# What does a greasy patch ringed with charge ask of a small binder?

How does one small protein satisfy a surface that is oily in the middle and charged around the edge? That is the problem posed by this site on the molybdenum ABC transporter ATP-binding protein from Colwelliaceae, the subunit that uses ATP to power molybdate import. Exposed aromatic and aliphatic side chains call for nonpolar partners, while nearby lysines and arginines call for acids, and a few glutamates call for the reverse. The binder is a 78-residue helical minibinder. Every structure and every effect on binding described here is a plausible estimate from a structure prediction model; none has been measured.

The target sequence is: MIKAKFKVAHQTPQSNNFSLDIDISIPSQGITAIFGHSGSGKTTLLRCIAGLEKSVVGHLEVSQQIWQSESFCLKTYKRPIGYVFQEASLFEHLTADENLTFAMKRAEHEVSKAHYEKIVSVLGIQTILTRYPSELSGGERQRVAIARALLVQPKILLMDEPLASLDNARKKEILPYLERLQASFDIPILYVSHSLDEVARLADHVVVLEAGSVKAQGELSKIFSTLEYSSYFEQGTGVIIKGSVVEKDQTWHLMKVSFAGGELWLSDNSEKIGEEVRVRILAKDVSLALSNHSDSSIANRFQGEVVEIAKEEGSPIVLVRLKVGNEYVIARLTGKSLASLGLSEGAHCWAQIKSVAIVH

The starting binder is: DKDDEKKKLKKIIKEFLDDDFDDEEIEEYVKDILDYAKSNTLKAFKKLDDKLEDVVNITMLQQIIFEFKKKKKEEDDD

Co-folded model of the target and the binder:
């Protein structure tokens, strides 16, 4: 676990009254998302870890080494970090390959040919290595920037809104490569984003920031399924379910995913039978029924128990958390619909989810 | 102005390098980073690359150049 505790107060905020007060624990590998709105302290937190923020009081432990304590602060240039900025900062007069070589010269240990080839392969940049940055798309530039950051052989990889400057087409091109990072490398990755879609797709652990403080932290699926935190996710409230592909329907281009609550049919993709997948079910895409209606266009139907109902005063919206086997789903209803169904905690009902509404 | 840019960049570099380097070393780094940031030439890059090999990690260099280019953009918009 990485331990990061920081207090920051900006003494001369001509444009901002800002403070950061955080105490977090981050897994030692995989992607941890730092989620929050603009001004929540996401970038300041990354800068504290990198040692780029002046006059920080805190404690930082990375890879069982103290980088900052009351009596010690490892200097910025000595911190073994990779840092990916919102806009790729490639050296414009070097090819992609030459940009990577610059980083390898500065790695603490010699970069093996196998390690270099793995990074190039995972990020899919083999065919663009001889190009200059001006000849690359924004997504290609970011993939080269990430490869360069990894070739430094960092103890932690920091990403500050790495997709924010890309259009949707470029985001779709780069997302599969980002998804592979956590399975391919044994370092912690901090991924700063204000995009819930990116967090849901990429991260296994999340830290929710608001106004310079931590509002929630933990395993992504747990945090997302906790109704107490739903206000931070707004219309993106829903659950993340991990399962395995167990069947393909080639006629209709669907696949069946087995999970702890049953089986789901959803759109087919590149995953093969036996592969682990993550799916996202938005609360707005779950309807509830008192019986199992097989005569509708809704293919995914699960009996569950109402375990929690959350209602905000003055709001027409109610969130219902159901236990489905050993999993949870959340349904977003009107209070009128809830009353018409007569549902209360402990009641049994059917969760209904269209195959086309499931995100993976 | 060029002198204002040098003074500002020197302050940034000093904050990152702290007490490890004297003013002459910092002035040389400022000069070489400015030469590269303004020219974007291979010649200026090789001079910078040779000088920074053991001292400044790539993340720090990226941040320094990014801060410099960001401030230049803000001035040009005025």
């Amino acid at each position: 676990m990485i331990k990061a505790k920081f207090k920051v107060a900006h003494q001369t905020p001509q444009s901002n009254n800002f403070s950061l007060d955080i105490d977090i624990s981050i897994p030692s590998q995989g992607i941890t998302a730092i989620f929050g709105h603009s001004g929540s302290g996401k970038t300041t937190l990354l800068r504290c870890i990198a040692g780029l923020e002046k006059s920080v009081v805190g404690h930082l432990e990375v890879s069982q080494q103290i980088w900052q304590s009351e009596s010690f602060c490892l200097k910025t240039y000595k911190r073994p970090i990779g840092y990916v900025f919102q806009e790729a900062s490639l050296f414009e007069h070097l090819t992609a390959d030459e940009n990577l070589t610059f980083a390898m010269k500065r790695a603490e240990h010699e970069v093996s040919k196998a390690h270099y080839e793995k990074i190039v392969s995972v990020l899919g940049i083999q065919t663009i290595l001889t190009r200059y940055p001006s000849e690359l798309s924004g997504g290609e530039r970011q993939r080269v920037a990430i490869a360069r950051a990894l070739l430094v052989q960092p103890k932690i990889l920091l990403m500050d809104e790495p997709l924010a400057s890309l259009d949707n087409a470029r985001k779709k091109e780069i997302l599969p490569y980002l998804e592979r990072l956590q399975a391919s490398f044994d370092i912690p990755i901090l991924y700063v984003s204000h995009s819930l879609d990116e967090v849901a797709r990429l991260a296994d652990h999340v830290v929710v920031l608001e106004a310079g403080s931590v509002k929630a932290q933990g395993e992504l699926s747990k945090i997302f399924s906790t109704l107490e935190y739903s206000s931070y996710f707004e219309q993106g409230t829903g659950v993340i379910i991990k399962g395995s592909v167990v069947e393909k329907d080639q006629t209709w281009h669907l696949m069946k995913v087995s999970f702890a609550g049953g089986e789901l049919w959803l759109s087919d993709n590149s995953e093969k039978i036996g592969e682990e997948v993550r799916v996202r079910i938005l609360a707005k895409d779950v309807s509830l029924a008192l019986s199992n209606h097989s005569d509708s266009s809704i293919a995914n139907r699960f009996q569950g128990e109402v375990v929690e109902i959350a209602k905000e005063e003055g709001s027409p919206i109610v969130l219902v958390r159901l236990k489905v086997g050993n999993e949870y789903v959340i349904a977003r209803l009107t209070g009128k619909s809830l009353a018409s169904l007569g549902l209360s905690e402990g009641a049994h009902c059917w969760a209904q989810i269209k195959s086309v509404a499931i995100v993976h | 102005d060029k002198d204002d840019e040098k003074k500002k960049l020197k302050k940034i570099i000093k904050e990152f390098l702290d007490d490890d380097f004297d003013d002459e070393e910092i002035e040389e780094y400022v000069k070489d980073i400015l030469d590269y940031a303004k020219s974007n030439t291979l010649k200026a890059f090789k001079k910078l690359d040779d000088k920074l090999e053991d001292v400044v990690n790539i993340t720090m260099l990226q941040q320094i150049i990014f801060e410099f280019k960001k401030k230049k953009k803000e001035e040009d918009d005025d």

On the target, Phe85, Phe91, Leu94 and Phe102 supply much of the oily surface. Lys75, Lys105, Arg106 and Arg148 supply positive charge, and Glu87 is a nearby acid. In the starting design, binder helices 3 and 4 cover most of the oily part, while Asp18 and Asp20 pair with the target's Lys75. Each variant below is compared with the current lead, which at first is this starting design.

## 1. What happens with p.Phe16Arg/p.Thr59Val, one substitution in helix 1 and one in helix 4?

Together, p.Phe16Arg and p.Thr59Val are predicted to leave binding about unchanged, so the current lead stays. In the lead, binder Phe16 rests on the target's Leu52, and binder Thr59 lies against Ile81 and Tyr83. The variant's own placement is too uncertain to read new contacts from, so the contacts cannot explain the tie.

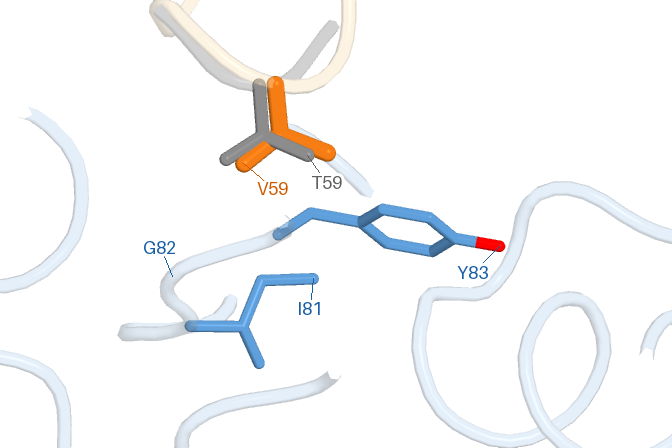
Close-up of p.Thr59Val near the target's Ile81, Gly82 and Tyr83, with the old side chain in gray, the new one in orange and the target's residues in blue. Only one of the repeated predictions is pictured each time, with dashes for its possible hydrogen bonds; the discussion ignores those that don't recur across predictions.

## 2. How does the binder respond to p.Leu52Ser/p.Val55Ile, at the end of helix 3 and in the loop after it?

This pair is predicted to weaken binding, and neither substitution is kept. Both binder residues sit at the margin: Leu52 only grazes the target's Arg106, and Val55 only grazes Tyr77. No reliable placement emerges for the variant. Serine does give up leucine's nonpolar surface, which may contribute, but the two changes cannot be separated.

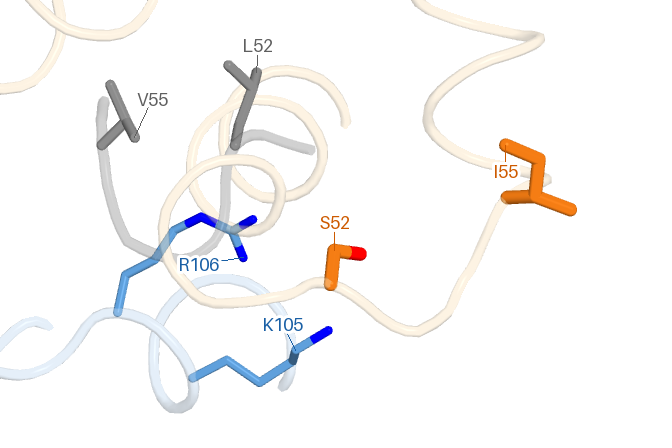
Close-up of p.Val55Ile and p.Leu52Ser near the target's Lys105 and Arg106, with the variant laid onto the earlier design's pose.

## 3. Can a loop asparagine beside a histidine be exchanged, as in p.Asn40Thr?

With p.Asn40Thr, predicted binding stays level, and the current lead is retained. Asn40 of the binder lies against the target's His93 and hydrogen-bonds to it through its backbone. Thr40 keeps both contacts and adds a further hydrogen bond to His93. Threonine is also small and polar, which probably explains why so little changes.

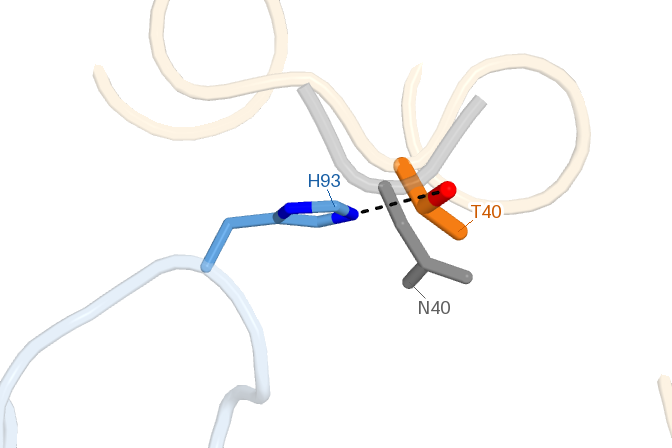
Close-up of p.Asn40Thr beside the target's His93.

## 4. What does one added hydroxyl do in p.Phe16Tyr?

The substitution p.Phe16Tyr is predicted to make no real difference, so Phe16 remains in the lead. This helix 1 residue rests on the target's Leu52. Tyrosine keeps the aromatic ring and adds a polar group, a modest change that fits the tie. The variant's placement is not predicted confidently enough to say where the new side chain goes.

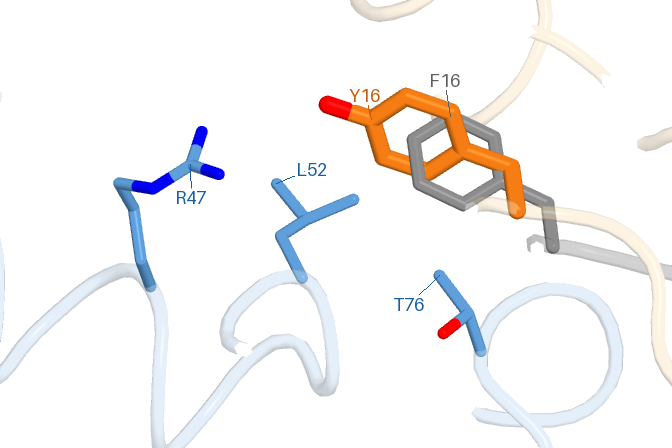
Close-up of p.Phe16Tyr near the target's Arg47, Leu52 and Thr76, with the variant laid onto the earlier design's pose.

## 5. What if a long polar side chain in helix 4 is cut short, as in p.Gln62Ala?

The single substitution p.Gln62Ala is predicted to strengthen binding greatly, and it becomes part of the current lead. Gln62 lies on the target's Phe85 and Ser89; Ala62 lies on Ser89 and Phe91 instead. A small nonpolar side chain probably suits this aromatic surface better than a polar amide.

The whole binder also shifts. Glu15 now pairs with the target's Arg47, and Phe16 moves from Leu52 to Phe85. In exchange, Asp18 loses its salt bridge with Lys75 and Tyr36 leaves Phe91. The gain therefore belongs to the new arrangement as well as to the alanine.

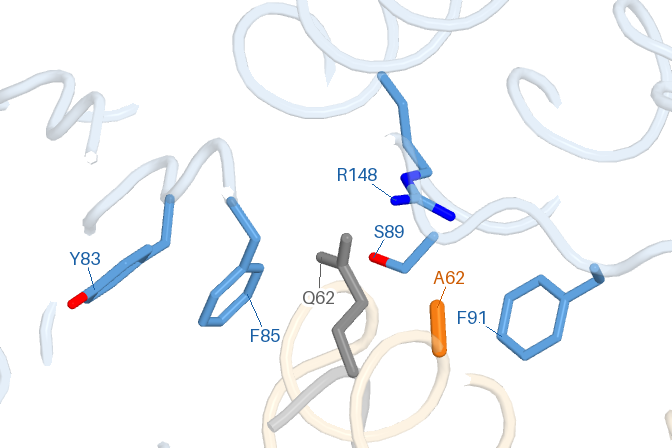
Close-up of p.Gln62Ala near the target's Tyr83, Phe85, Ser89, Phe91 and Arg148.

## 6. How does p.Phe45Leu/p.Lys69Gln change helices 3 and 4?

This variant is predicted to strengthen binding, and both substitutions are carried forward. Phe45 touches the target's Phe91, His93, Leu94 and Phe102, whereas Leu45 concentrates on Phe91 and Phe102. Lys69 has no steady partner, and Gln69 only grazes Glu92.

Elsewhere, binder Ile58 gains contact with Phe102 and Met60 with Thr76, while Asp18 lets go of Lys75 and Thr76. Leucine may fit between the target's rings with less bulk, but the pair is not separated, so neither substitution can claim the gain.

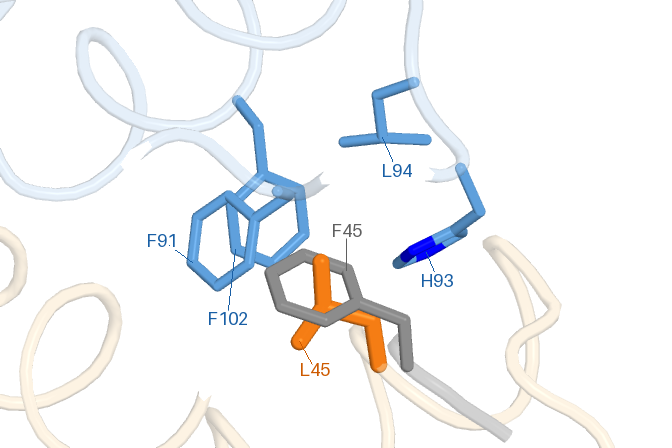
Close-up of p.Phe45Leu near the target's Phe91, His93, Leu94 and Phe102.

## 7. Does the oily patch accept reshaped side chains in p.Leu42Phe/p.Leu61Ile?

The pair is predicted to weaken binding, so Leu42 and Leu61 stay. In helix 3, Leu42 touches the target's Leu94 and Phe102; Phe42 touches His93 and Leu94, losing Phe102. In helix 4, Leu61 only grazes Arg106, and Ile61 finds no steady partner. Helix 1 also moves, with Glu15 losing its backbone hydrogen bond to Arg47 and Phe16 leaving Phe85. The larger ring at position 42 may be a poorer fit, though the paired change leaves this open.

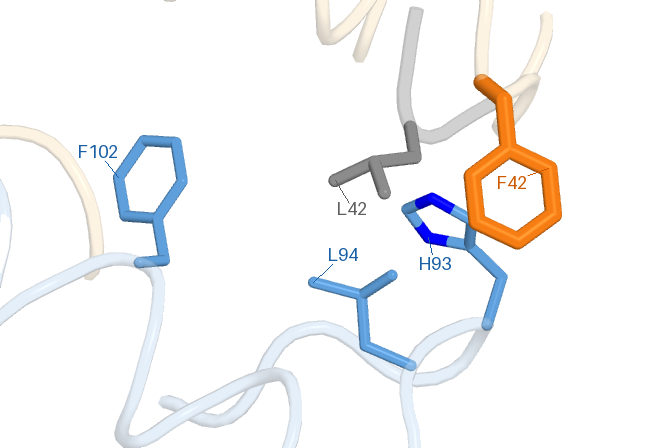
Close-up of p.Leu42Phe near the target's His93, Leu94 and Phe102.

## 8. What do an acid and an imidazole bring to helix 4 in p.Thr59Asp/p.Gln63His?

Binding is predicted to strengthen with this pair, and both substitutions join the current lead. Thr59 merely lies against the target's Ala149. Asp59 keeps that contact, touches Tyr83, hydrogen-bonds through its side chain to Tyr83's backbone and forms a salt bridge with Arg148. His63 keeps the contacts Gln63 had with Phe85 and Ser89.

A negative side chain facing an arginine is a likely source of the gain, but this variant alone does not isolate it. Binder Glu67 also ends up near the target's Glu87, a pairing of like charges.

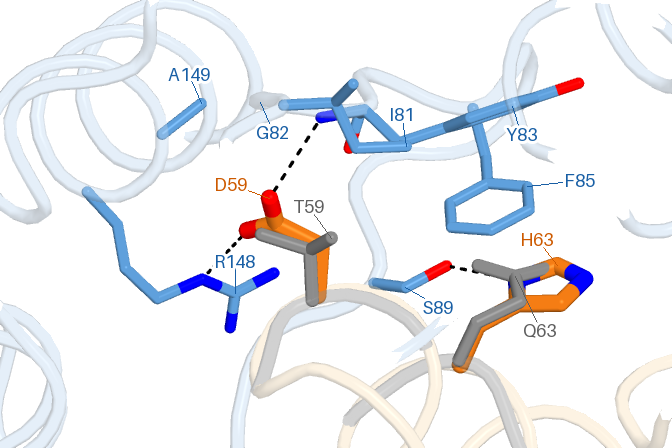
Close-up of p.Thr59Asp and p.Gln63His near the target's Tyr83, Phe85, Ser89, Arg148 and Ala149.

## 9. Can two acids be neutralized at once, as in p.Glu15Asn/p.Asp49Tyr?

This variant is predicted to leave binding about the same, and the lead keeps both acids. Asn15 retains the backbone hydrogen bond to the target's Arg47 but loses Glu15's salt bridge. Tyr49 loses Asp49's salt bridge with Arg106, yet still lies on Phe102 and now on Arg106 too. Tyrosine's broad aromatic surface may offset the missing charge.

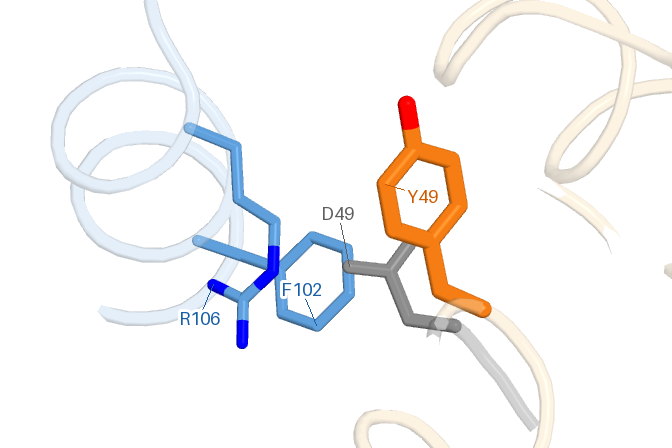
Close-up of p.Asp49Tyr near the target's Phe102 and Arg106.

## 10. What happens in the loop before helix 4 with p.Val55Leu/p.Val56Asp?

The pair is predicted to weaken binding severely, and the current lead is unchanged. Leu55 makes fuller contact with the target's Tyr77 than Val55 did. Val56's backbone hydrogen bond to Arg106 is replaced by one between Asp56's backbone and that of Tyr77, and Asp56 also touches Lys78.

Helix 1 shifts as well, losing its contacts with Arg47 and Phe85. Since local contacts are gained as well as lost, they do not account for so large a drop, and the blame cannot be divided.

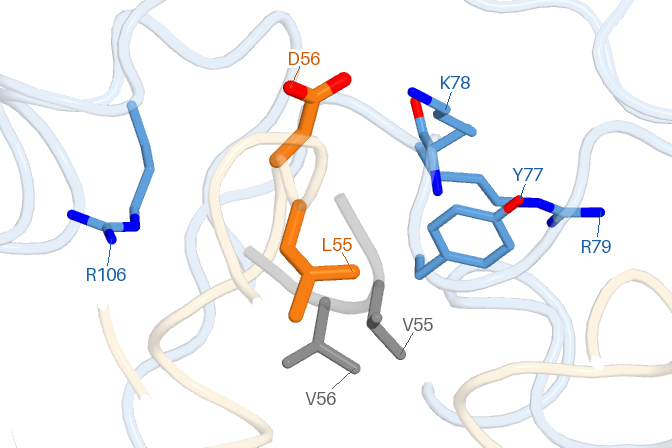
Close-up of p.Val56Asp and p.Val55Leu near the target's Tyr77, Lys78, Arg79 and Arg106, with the old binder laid onto the new pose.

## 11. Can a nonpolar side chain stand in for the helix 4 acid, as in p.Asp59Met?

On its own, p.Asp59Met is predicted to weaken binding severely, so Asp59 stays. Met59 still touches the target's Tyr83, Arg148 and Ala149, but the side-chain hydrogen bond to Tyr83's backbone and the salt bridge with Arg148 are gone. Methionine cannot replace a negative charge, which probably matters here. Phe16 also slides from Phe85 to Thr76 and Tyr77, so the loss may not be purely local.

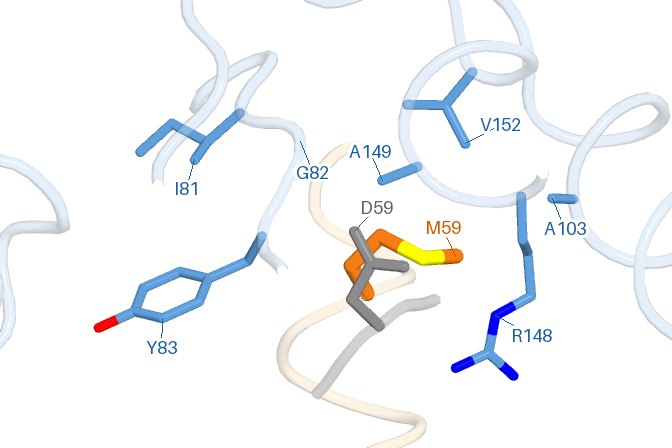
Close-up of p.Asp59Met near the target's Tyr83, Arg148, Ala149 and Val152.

## 12. What follows from p.Asn40Met/p.Glu67Gln, in a loop and in helix 4?

This variant is predicted to weaken binding severely, and neither substitution is adopted. Met40 still lies on the target's His93, and Gln67 relieves the like-charge pairing of Glu67 with Glu87, though it only grazes that residue. Nothing at either position explains the size of the loss. Helix 1 does rearrange, with Phe16 leaving Phe85 for Tyr77, but whether that is cause or consequence is unclear.

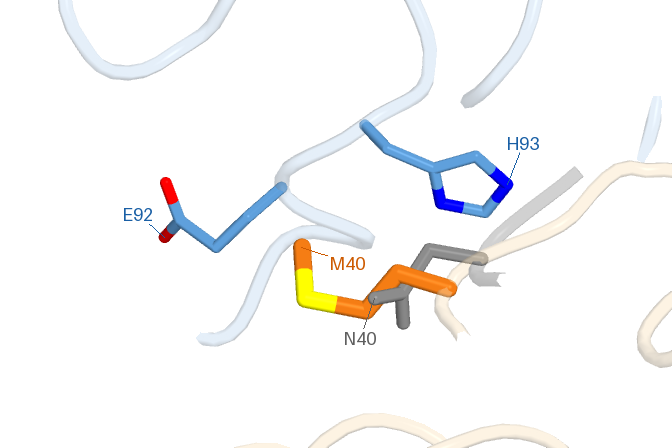
Close-up of p.Asn40Met near the target's Glu92 and His93.

## 13. How much rides on the helix 1 acid in p.Glu15Asn alone?

By itself, p.Glu15Asn is predicted to leave binding essentially unchanged, and Glu15 remains in the lead. The salt bridge with the target's Arg47 disappears, while the backbone hydrogen bond to the same arginine persists. The charge therefore seems to add little at this position.

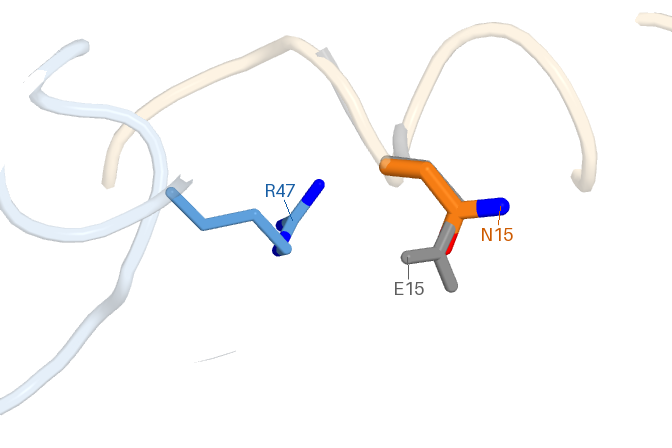
Close-up of p.Glu15Asn beside the target's Arg47.

## 14. What if helix 3 regains a ring and reverses a charge, as in p.Leu45Phe/p.Asp49Lys?

Together these substitutions are predicted to weaken binding, so the lead stands. Phe45 touches the same target residues as Leu45: Phe91, Leu94 and Phe102. Lys49 still lies on Phe102 but loses Asp49's salt bridge with Arg106. Putting a positive charge near an arginine is a likely handicap, though the change at position 45 may contribute. Leu42 also loses its contacts with Leu94 and Phe102.

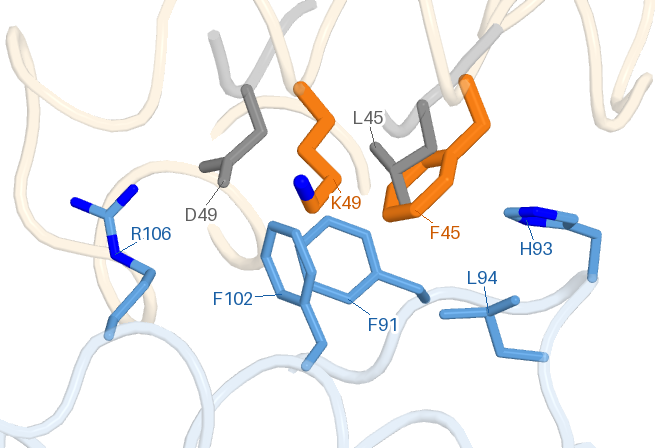
Close-up of p.Leu45Phe and p.Asp49Lys near the target's Phe91, Leu94, Phe102 and Arg106.

## Which design leads, and what does this target want from a binder?

The best design carries p.Phe45Leu, p.Thr59Asp, p.Gln62Ala, p.Gln63His and p.Lys69Gln, and is predicted to bind far more strongly than the starting one.

The final binder is: DKDDEKKKLKKIIKEFLDDDFDDEEIEEYVKDILDYAKSNTLKALKKLDDKLEDVVNIDMLAHIIFEFQKKKKEEDDD

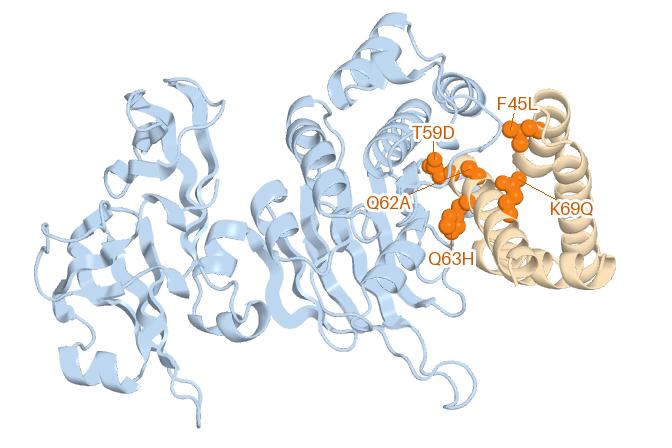
The whole final complex, with the target in pale blue, the binder in pale orange and the side chains that differ from the start shown as orange spheres.

The predictions favor a nonpolar core from helices 3 and 4. Leu42, Leu45, Ile58 and Leu61 of the binder cover the target's Phe91, Leu94 and Phe102. Leucine looks suitable at 42 and 45, although every test there came with a second substitution. Position 62 gives a cleaner lesson: a small nonpolar alanine is favored over glutamine.

At the charged rim, position 59 wants an acid to meet Arg148 and Tyr83's backbone, and methionine is a poor replacement. Position 49 seems to accept aspartate or tyrosine, but lysine beside Arg106 is best avoided, with the caveat that it was tried only alongside a change at 45. At position 15, asparagine serves about as well as glutamate.

The loop at 55 and 56 calls for caution, since both pairs of substitutions involving it are predicted to weaken binding. At position 40, threonine is tolerated in the starting design, while methionine remains doubtful because it was tested only with a change at 67. Finally, watch helix 1: in several weakened variants Phe16 leaves the target's Phe85, so a change elsewhere may also need to preserve that arrangement.